Fitting a nanobody to a mixed surface on a DUF7673 protein

The chemical problem at this site is that greasy and charged groups lie side by side. A binder has to cover methionine, leucine and aromatic rings without stranding the neighbouring acids and bases away from water or a partner. The target was a DUF7673 domain-containing protein from Pseudomonadota, possibly just one domain of it, and the binder was a nanobody.

Target sequence: MQMTPRQSAAYRYLLNHALVHLTDTARAAGAILLNSYNDELPNTEFKIGRFRHFDSINRANVLTYLDWLGSAPGLYPPSSDMDKLKRAWMERGWF

Starting nanobody: DVQLQASGGGSVQAGGSLRLSCVASQNVFPGHIMGWYRQVPGSQRERVALIYEKYKYNAGSVEGRFTISRDNAKNSIYLQMNNLKPEDSAVYYCRAFASRSYWGQGTQVTVSS

All structures and binding effects described here were predicted from computer models of the interface, and none was measured. Residues are numbered sequentially along each chain, without an antibody numbering scheme.

In the starting model, the binder's CDR2 lay against a helical stretch of the target bearing Asp83, Lys86, Arg87, Met90 and Glu91. CDR3 met a target loop at Asn38, Glu40, Leu41 and Pro42, while Ile33 of CDR1 and Leu50 of CDR2 touched the target's Phe95. A script chose the changes, making each mutant from the best design so far, against which it was then judged.

The first mutant, p.Tyr52Lys in CDR2, was expected to reduce affinity sharply. The tyrosine had donated a hydrogen bond to the target's Asp83 and rested against Lys86, Arg87 and Met90. With lysine, no reliable binding arrangement emerged. Plausibly, a flexible cation was a poor substitute for a broad ring beside two basic residues.

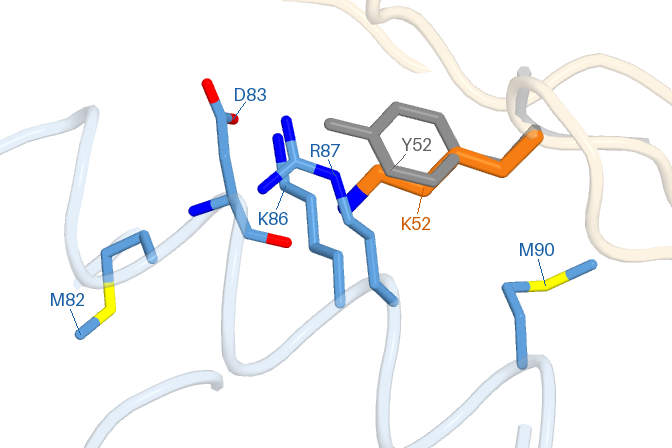
The p.Tyr52Lys mutant is laid onto the earlier pose, with the old side chain gray, the new one orange and target residues, including Asp83, Lys86, Arg87 and Met90, blue. The close-ups each come from a single predicted structure, whose polar contacts are dashed; the text follows the consensus of the predictions, so the two can differ.

In CDR3, p.Ser101Phe was expected to reduce affinity. The serine had sat against the target's Glu40 and hydrogen-bonded to it through the backbone, whereas the mutant could not be placed with confidence. A bulky ring may have crowded this close approach, and the starting design was kept.

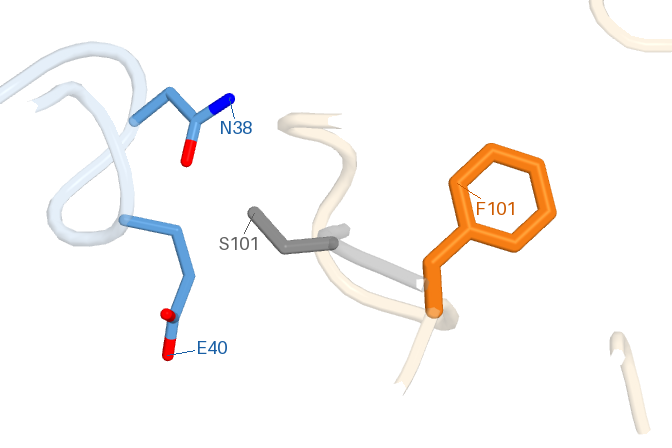
The p.Ser101Phe change is shown with target Asn38 and Glu40.

Together, the CDR2 changes p.Tyr52Phe and p.Tyr55Ile were expected to enhance affinity. Phe52 gave up the hydrogen bond to the target's Asp83 but lay against that residue, Lys86, Arg87 and Met90. Ile55 covered target Arg87, Met90 and Glu91, as the tyrosine had. Nonpolar side chains may suit the methionine and the hydrocarbon stems of its charged neighbours, though neither change was tested alone. Elsewhere, binder Ser99 reached target Tyr37, Ser101 hydrogen-bonded to Asn38, and Tyr57 left Gly93. This became the best design so far.

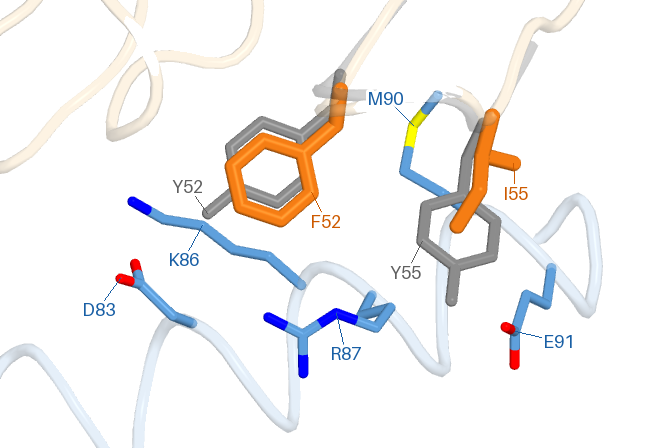
The p.Tyr52Phe and p.Tyr55Ile changes are shown with target Asp83, Lys86, Arg87, Met90 and Glu91.

Combining p.Ile33His in CDR1 with p.Lys56Tyr in CDR2 was expected to reduce affinity greatly. Ile33 had nestled against the target's Lys86 and Phe95, while Lys56 only grazed Met90. The mutant yielded no trustworthy complex. Putting a polar ring into a greasy contact seemed the likelier cause, but the two effects could not be separated.

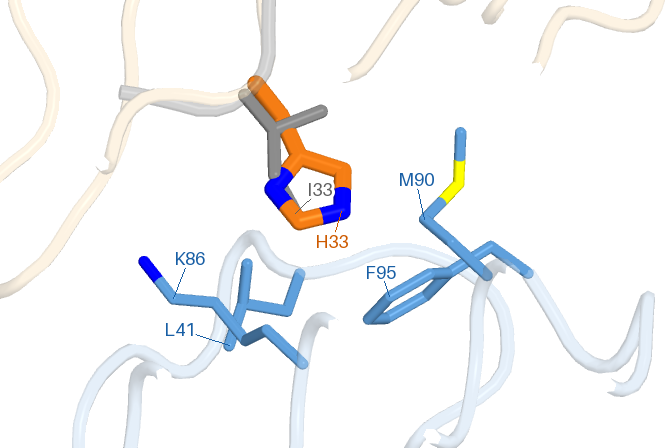
The p.Ile33His change is shown with target Leu41, Lys86, Met90 and Phe95.

A large drop in affinity was expected from p.Leu50Val in CDR2 with p.Ser101His in CDR3. Leu50 had touched the target's Met90, and Ser101 had hydrogen-bonded to Asn38 and Glu40. No convincing pose remained. Valine may have been too short to reach, histidine too large to fit, or both.

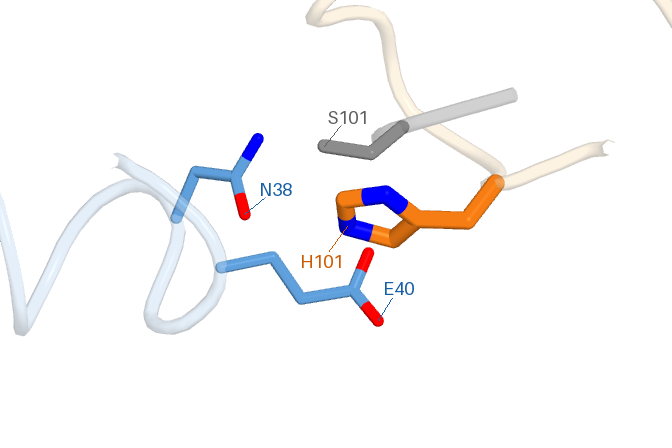
The p.Ser101His change is shown on the earlier pose, near target Asn38 and Glu40.

The CDR3 change p.Phe97Tyr was expected to leave affinity about the same. Either ring lay against the target's Glu40, Leu41 and Pro42, and the added hydroxyl found no hydrogen-bond partner there. Binder Ser99 lost touch with target Tyr37, and the change was not kept.

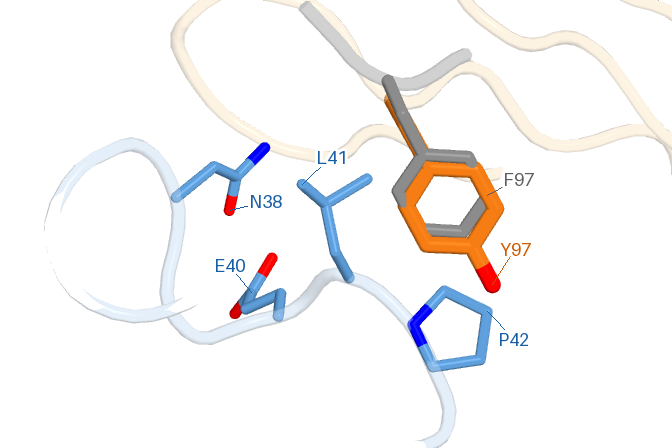
The p.Phe97Tyr change is shown with target Asn38, Glu40, Leu41 and Pro42.

With p.Ile33Tyr in CDR1 and p.Ser101His in CDR3, affinity was expected to fall steeply. Rings replaced both the isoleucine against target Lys86 and Phe95 and the serine bonded to Asn38 and Glu40, and the binder's placement became uncertain. Crowding was plausible at either position, but since histidine 101 had also appeared in an earlier unfavorable pair, little could be concluded about tyrosine 33.

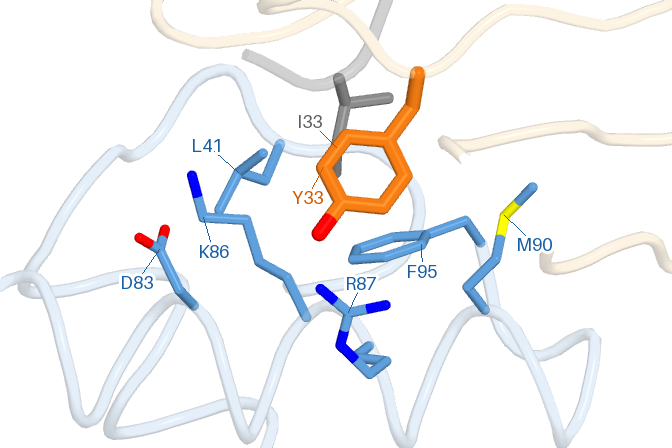
The p.Ile33Tyr change is shown among target residues including Leu41, Lys86, Met90 and Phe95.

Introducing p.Ile55Lys in CDR2 and p.Ser101Arg in CDR3 was expected to reduce affinity severely. Lys55 kept the isoleucine's contact with target Met90 but lost Arg87 and Glu91, perhaps repelled by the arginine. Arg101 made no lasting contact, despite the acidic target Glu40 nearby, so the serine's hydrogen bonds were gone. Binder Ser99 also left Tyr37. New contacts from binder Leu50 to Phe95, Glu53 to Arg87 and the Phe97 backbone to Asn38 evidently did not compensate.

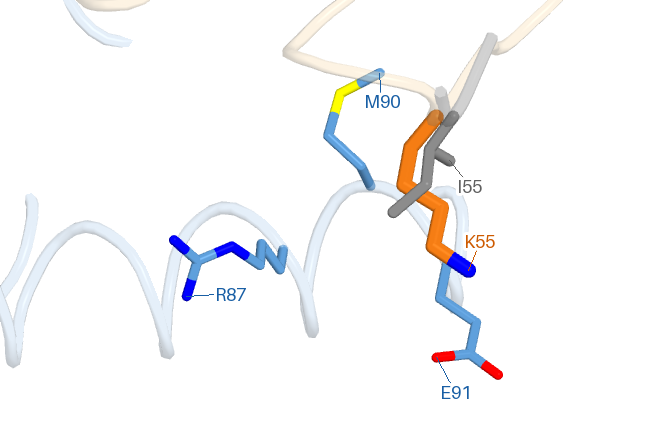
The p.Ile55Lys change is shown with target Arg87, Met90 and Glu91.

On its own, p.Tyr57Asn in CDR2 was expected to enhance affinity. The tyrosine had by now only brushed the target's Met90, whereas the shorter amide hydrogen-bonded to that residue's backbone. This bond probably outweighed some less welcome shifts: binder Glu53 came near the like-charged target Asp83, Arg95 lost a salt bridge to Glu40, Ser99 left Tyr37, and Ser101 lost its bond to Asn38 while gaining a backbone bond to Glu40. Asn57 was carried forward.

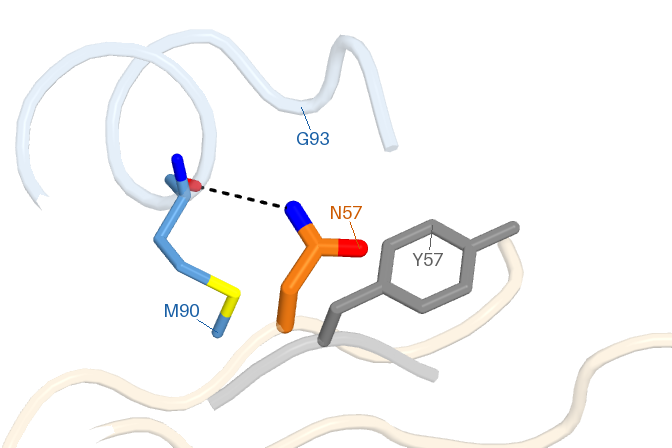
The p.Tyr57Asn change is shown with target Met90 and Gly93.

The pair p.Gly31Leu in CDR1 and p.Phe52Gly in CDR2 was expected to reduce affinity drastically. The Gly31 backbone had hydrogen-bonded to the target's Lys86, and Phe52 had covered the helix from Asp83 to Met90. The mutant had no dependable pose. Removing the ring presumably left a hole, although leucine might also have disturbed CDR1.

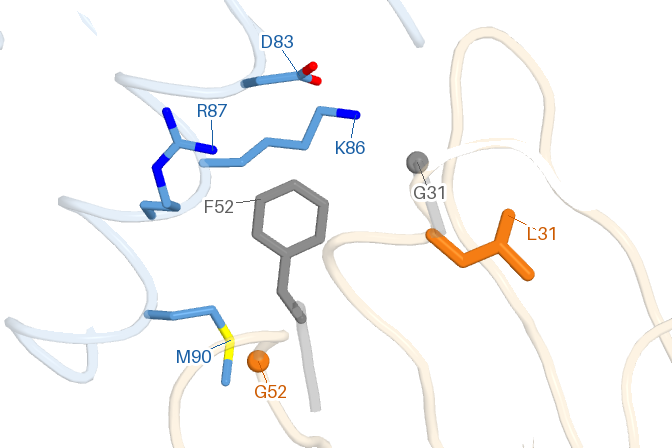
The p.Phe52Gly and p.Gly31Leu changes are shown with target Asp83, Lys86, Arg87 and Met90.

Little difference in affinity was expected from p.Ala98Leu in CDR3. Both residues hydrogen-bonded to the target's Asn38 through their backbone, and the larger side chain added no contact. Alanine stayed.

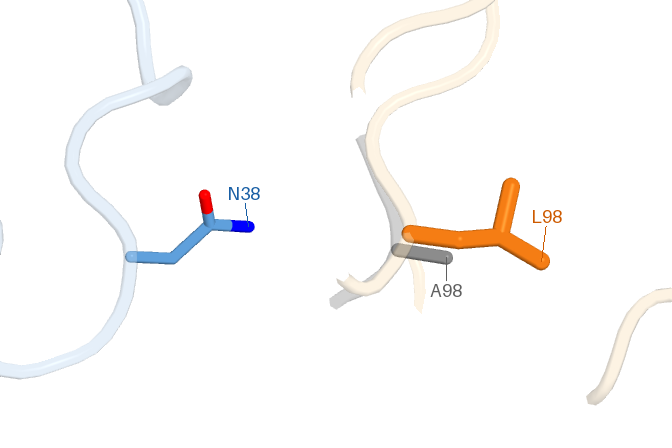
The p.Ala98Leu change is shown with target Asn38.

The CDR3 changes p.Phe97Gln and p.Ser99Arg were together expected to enhance affinity greatly. Phe97 had been resting on the target's Pro42; glutamine instead touched Leu41 and hydrogen-bonded to the Glu40 backbone. Ser99 had hardly reached target Asn38, but arginine stretched to Tyr37 and Tyr76, whose rings are natural partners for its flat, charged end. Binder Arg95 regained its salt bridge to Glu40, Ser101 exchanged its backbone bond for hydrogen bonds to Asn38 and Glu40, and Glu53 moved clear of Asp83. The whole loop appeared better seated, though the credit could not be divided. Both changes entered the best design so far.

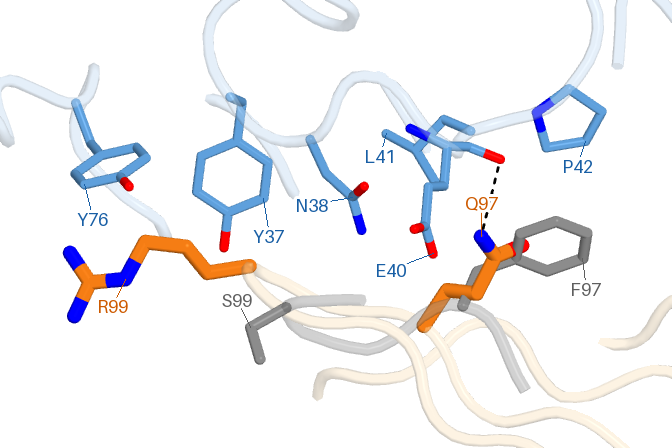
The p.Phe97Gln and p.Ser99Arg changes are shown with target Tyr37, Asn38, Glu40, Leu41, Pro42 and Tyr76.

Pairing p.Ile33His in CDR1 with p.Arg99Lys in CDR3 was expected to reduce affinity considerably. His33 kept the target's Phe95 but traded Lys86 for Pro42. Lys99 still lay against target Tyr37 and Tyr76, and binder Arg95 added a hydrogen bond to the Glu40 backbone. These contacts did not explain so large a loss. Burying a polar histidine could have been costly, as could losing arginine's flat stacking surface.

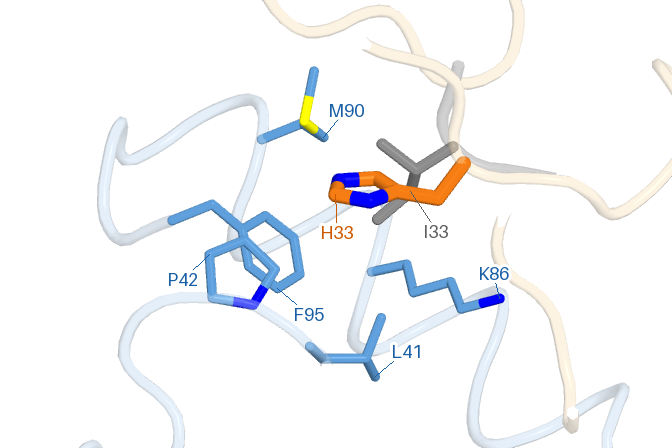
The p.Ile33His change is shown with target Leu41, Pro42, Lys86, Met90 and Phe95.

For p.Ile51Thr in CDR2 with p.Ala98Gly in CDR3, expected affinity was essentially unchanged. Position 51 skimmed the target's Met90 before and after, and glycine preserved the backbone bond to Asn38. Neither side chain seemed important to the interface, and neither change was adopted.

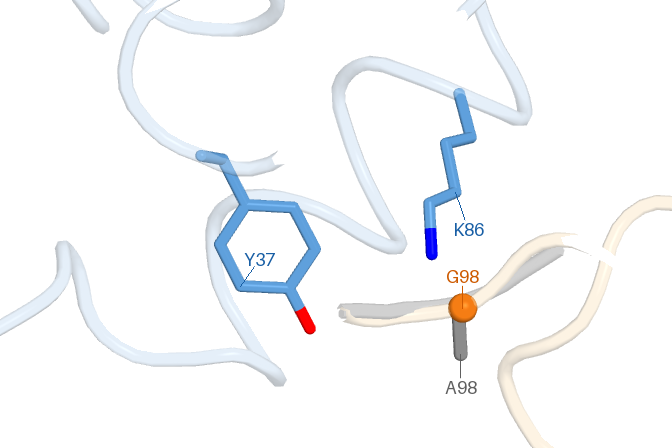
The p.Ala98Gly change is shown with target Tyr37 and Lys86.

In CDR1, p.Pro30Ile was expected to have no appreciable effect on affinity. Proline had only fleeting contact with the target's Asp83, and isoleucine found no steady partner, as suits a position at the rim. Proline was retained.

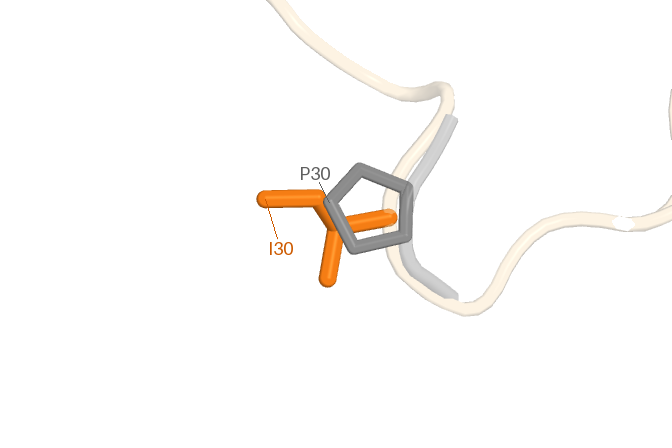
The p.Pro30Ile change is shown, with no target residue close enough to draw.

The CDR2 change p.Phe52Arg was expected to reduce affinity by a wide margin. Phenylalanine had lain across target Asp83, Lys86, Arg87 and Met90, and arginine gave no credible complex. As with lysine, repulsion from the basic neighbours and loss of the aromatic ring probably outweighed any attraction to Asp83.

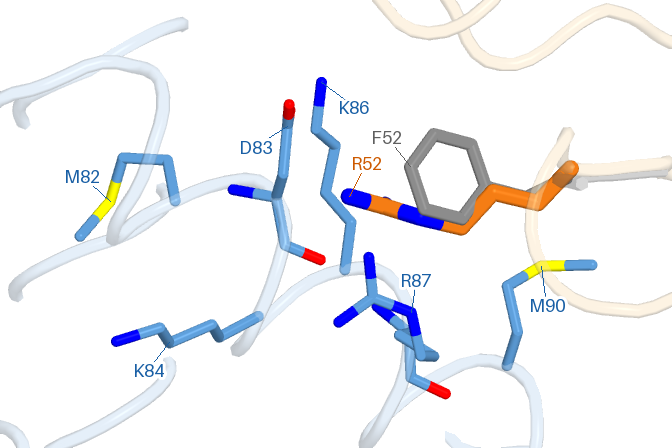
The p.Phe52Arg mutant is laid onto the earlier pose, near target Asp83, Lys86, Arg87 and Met90.

From p.Ala98Pro in CDR3, a major loss of affinity was expected. Alanine had hydrogen-bonded through its backbone to the target's Asn38, and with proline no pose was well supported. Leucine and glycine had both been tolerated, which pointed to the backbone itself: proline lacks the amide hydrogen and restricts the loop's shape.

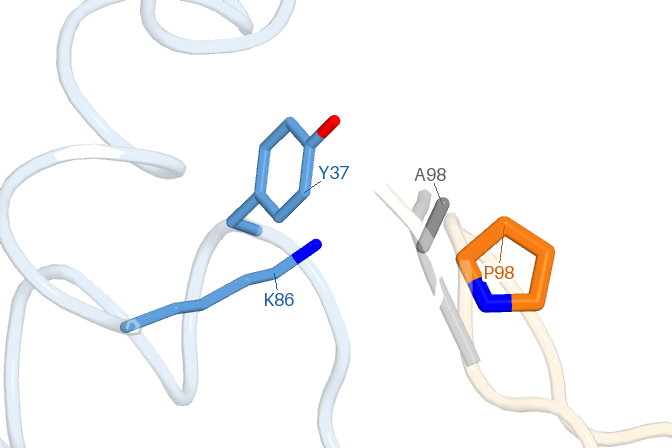
The p.Ala98Pro change is shown with target Tyr37 and Lys86.

The best design overall carried p.Tyr52Phe, p.Tyr55Ile, p.Tyr57Asn, p.Phe97Gln and p.Ser99Arg. Its interface was modelled with confidence, and its expected affinity was far above that of the starting nanobody.

Final nanobody: DVQLQASGGGSVQAGGSLRLSCVASQNVFPGHIMGWYRQVPGSQRERVALIFEKIKNNAGSVEGRFTISRDNAKNSIYLQMNNLKPEDSAVYYCRAQARRSYWGQGTQVTVSS

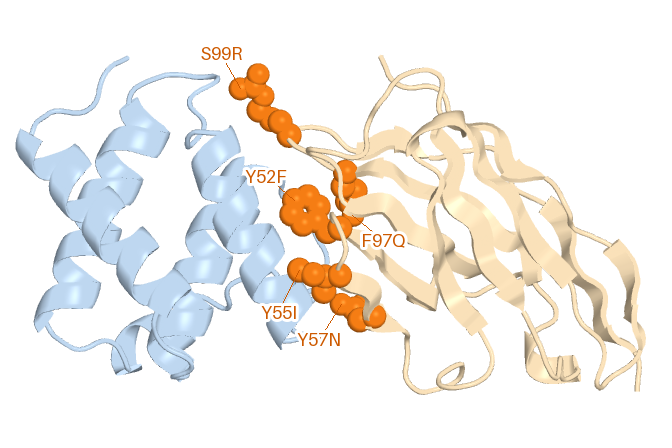
The final complex is shown with the target pale blue, the binder pale orange and the side chains that differ from the start as orange spheres.

Along the target's helix, the predictions favored nonpolar cover for Met90 and the stems of Lys86 and Arg87. That meant an aromatic ring at binder position 52, with Ile33, Leu50 and Ile55 around it and the first two also reaching target Phe95. Polar partners belonged at the edges, where binder Asn57 met the Met90 backbone, Glu53 paired with Arg87 and the Gly31 backbone met Lys86.

At the target's loop, the predictions favored hydrogen bonds to Asn38 and Glu40, supplied by binder Gln97, a small Ser101 and the backbone of residue 98. Binder Arg95 added a salt bridge to Glu40, and Arg99 reached the target's Tyr37 and Tyr76. Binder positions 30, 51 and 98 tolerated some variation without predicted gain. The changes to avoid were a positive charge at 52, bulk at 101 and proline at 98. Rings at 33, valine at 50, glycine at 52 and lysine at 55 or 99 also looked unfavorable, though each was seen only alongside another change.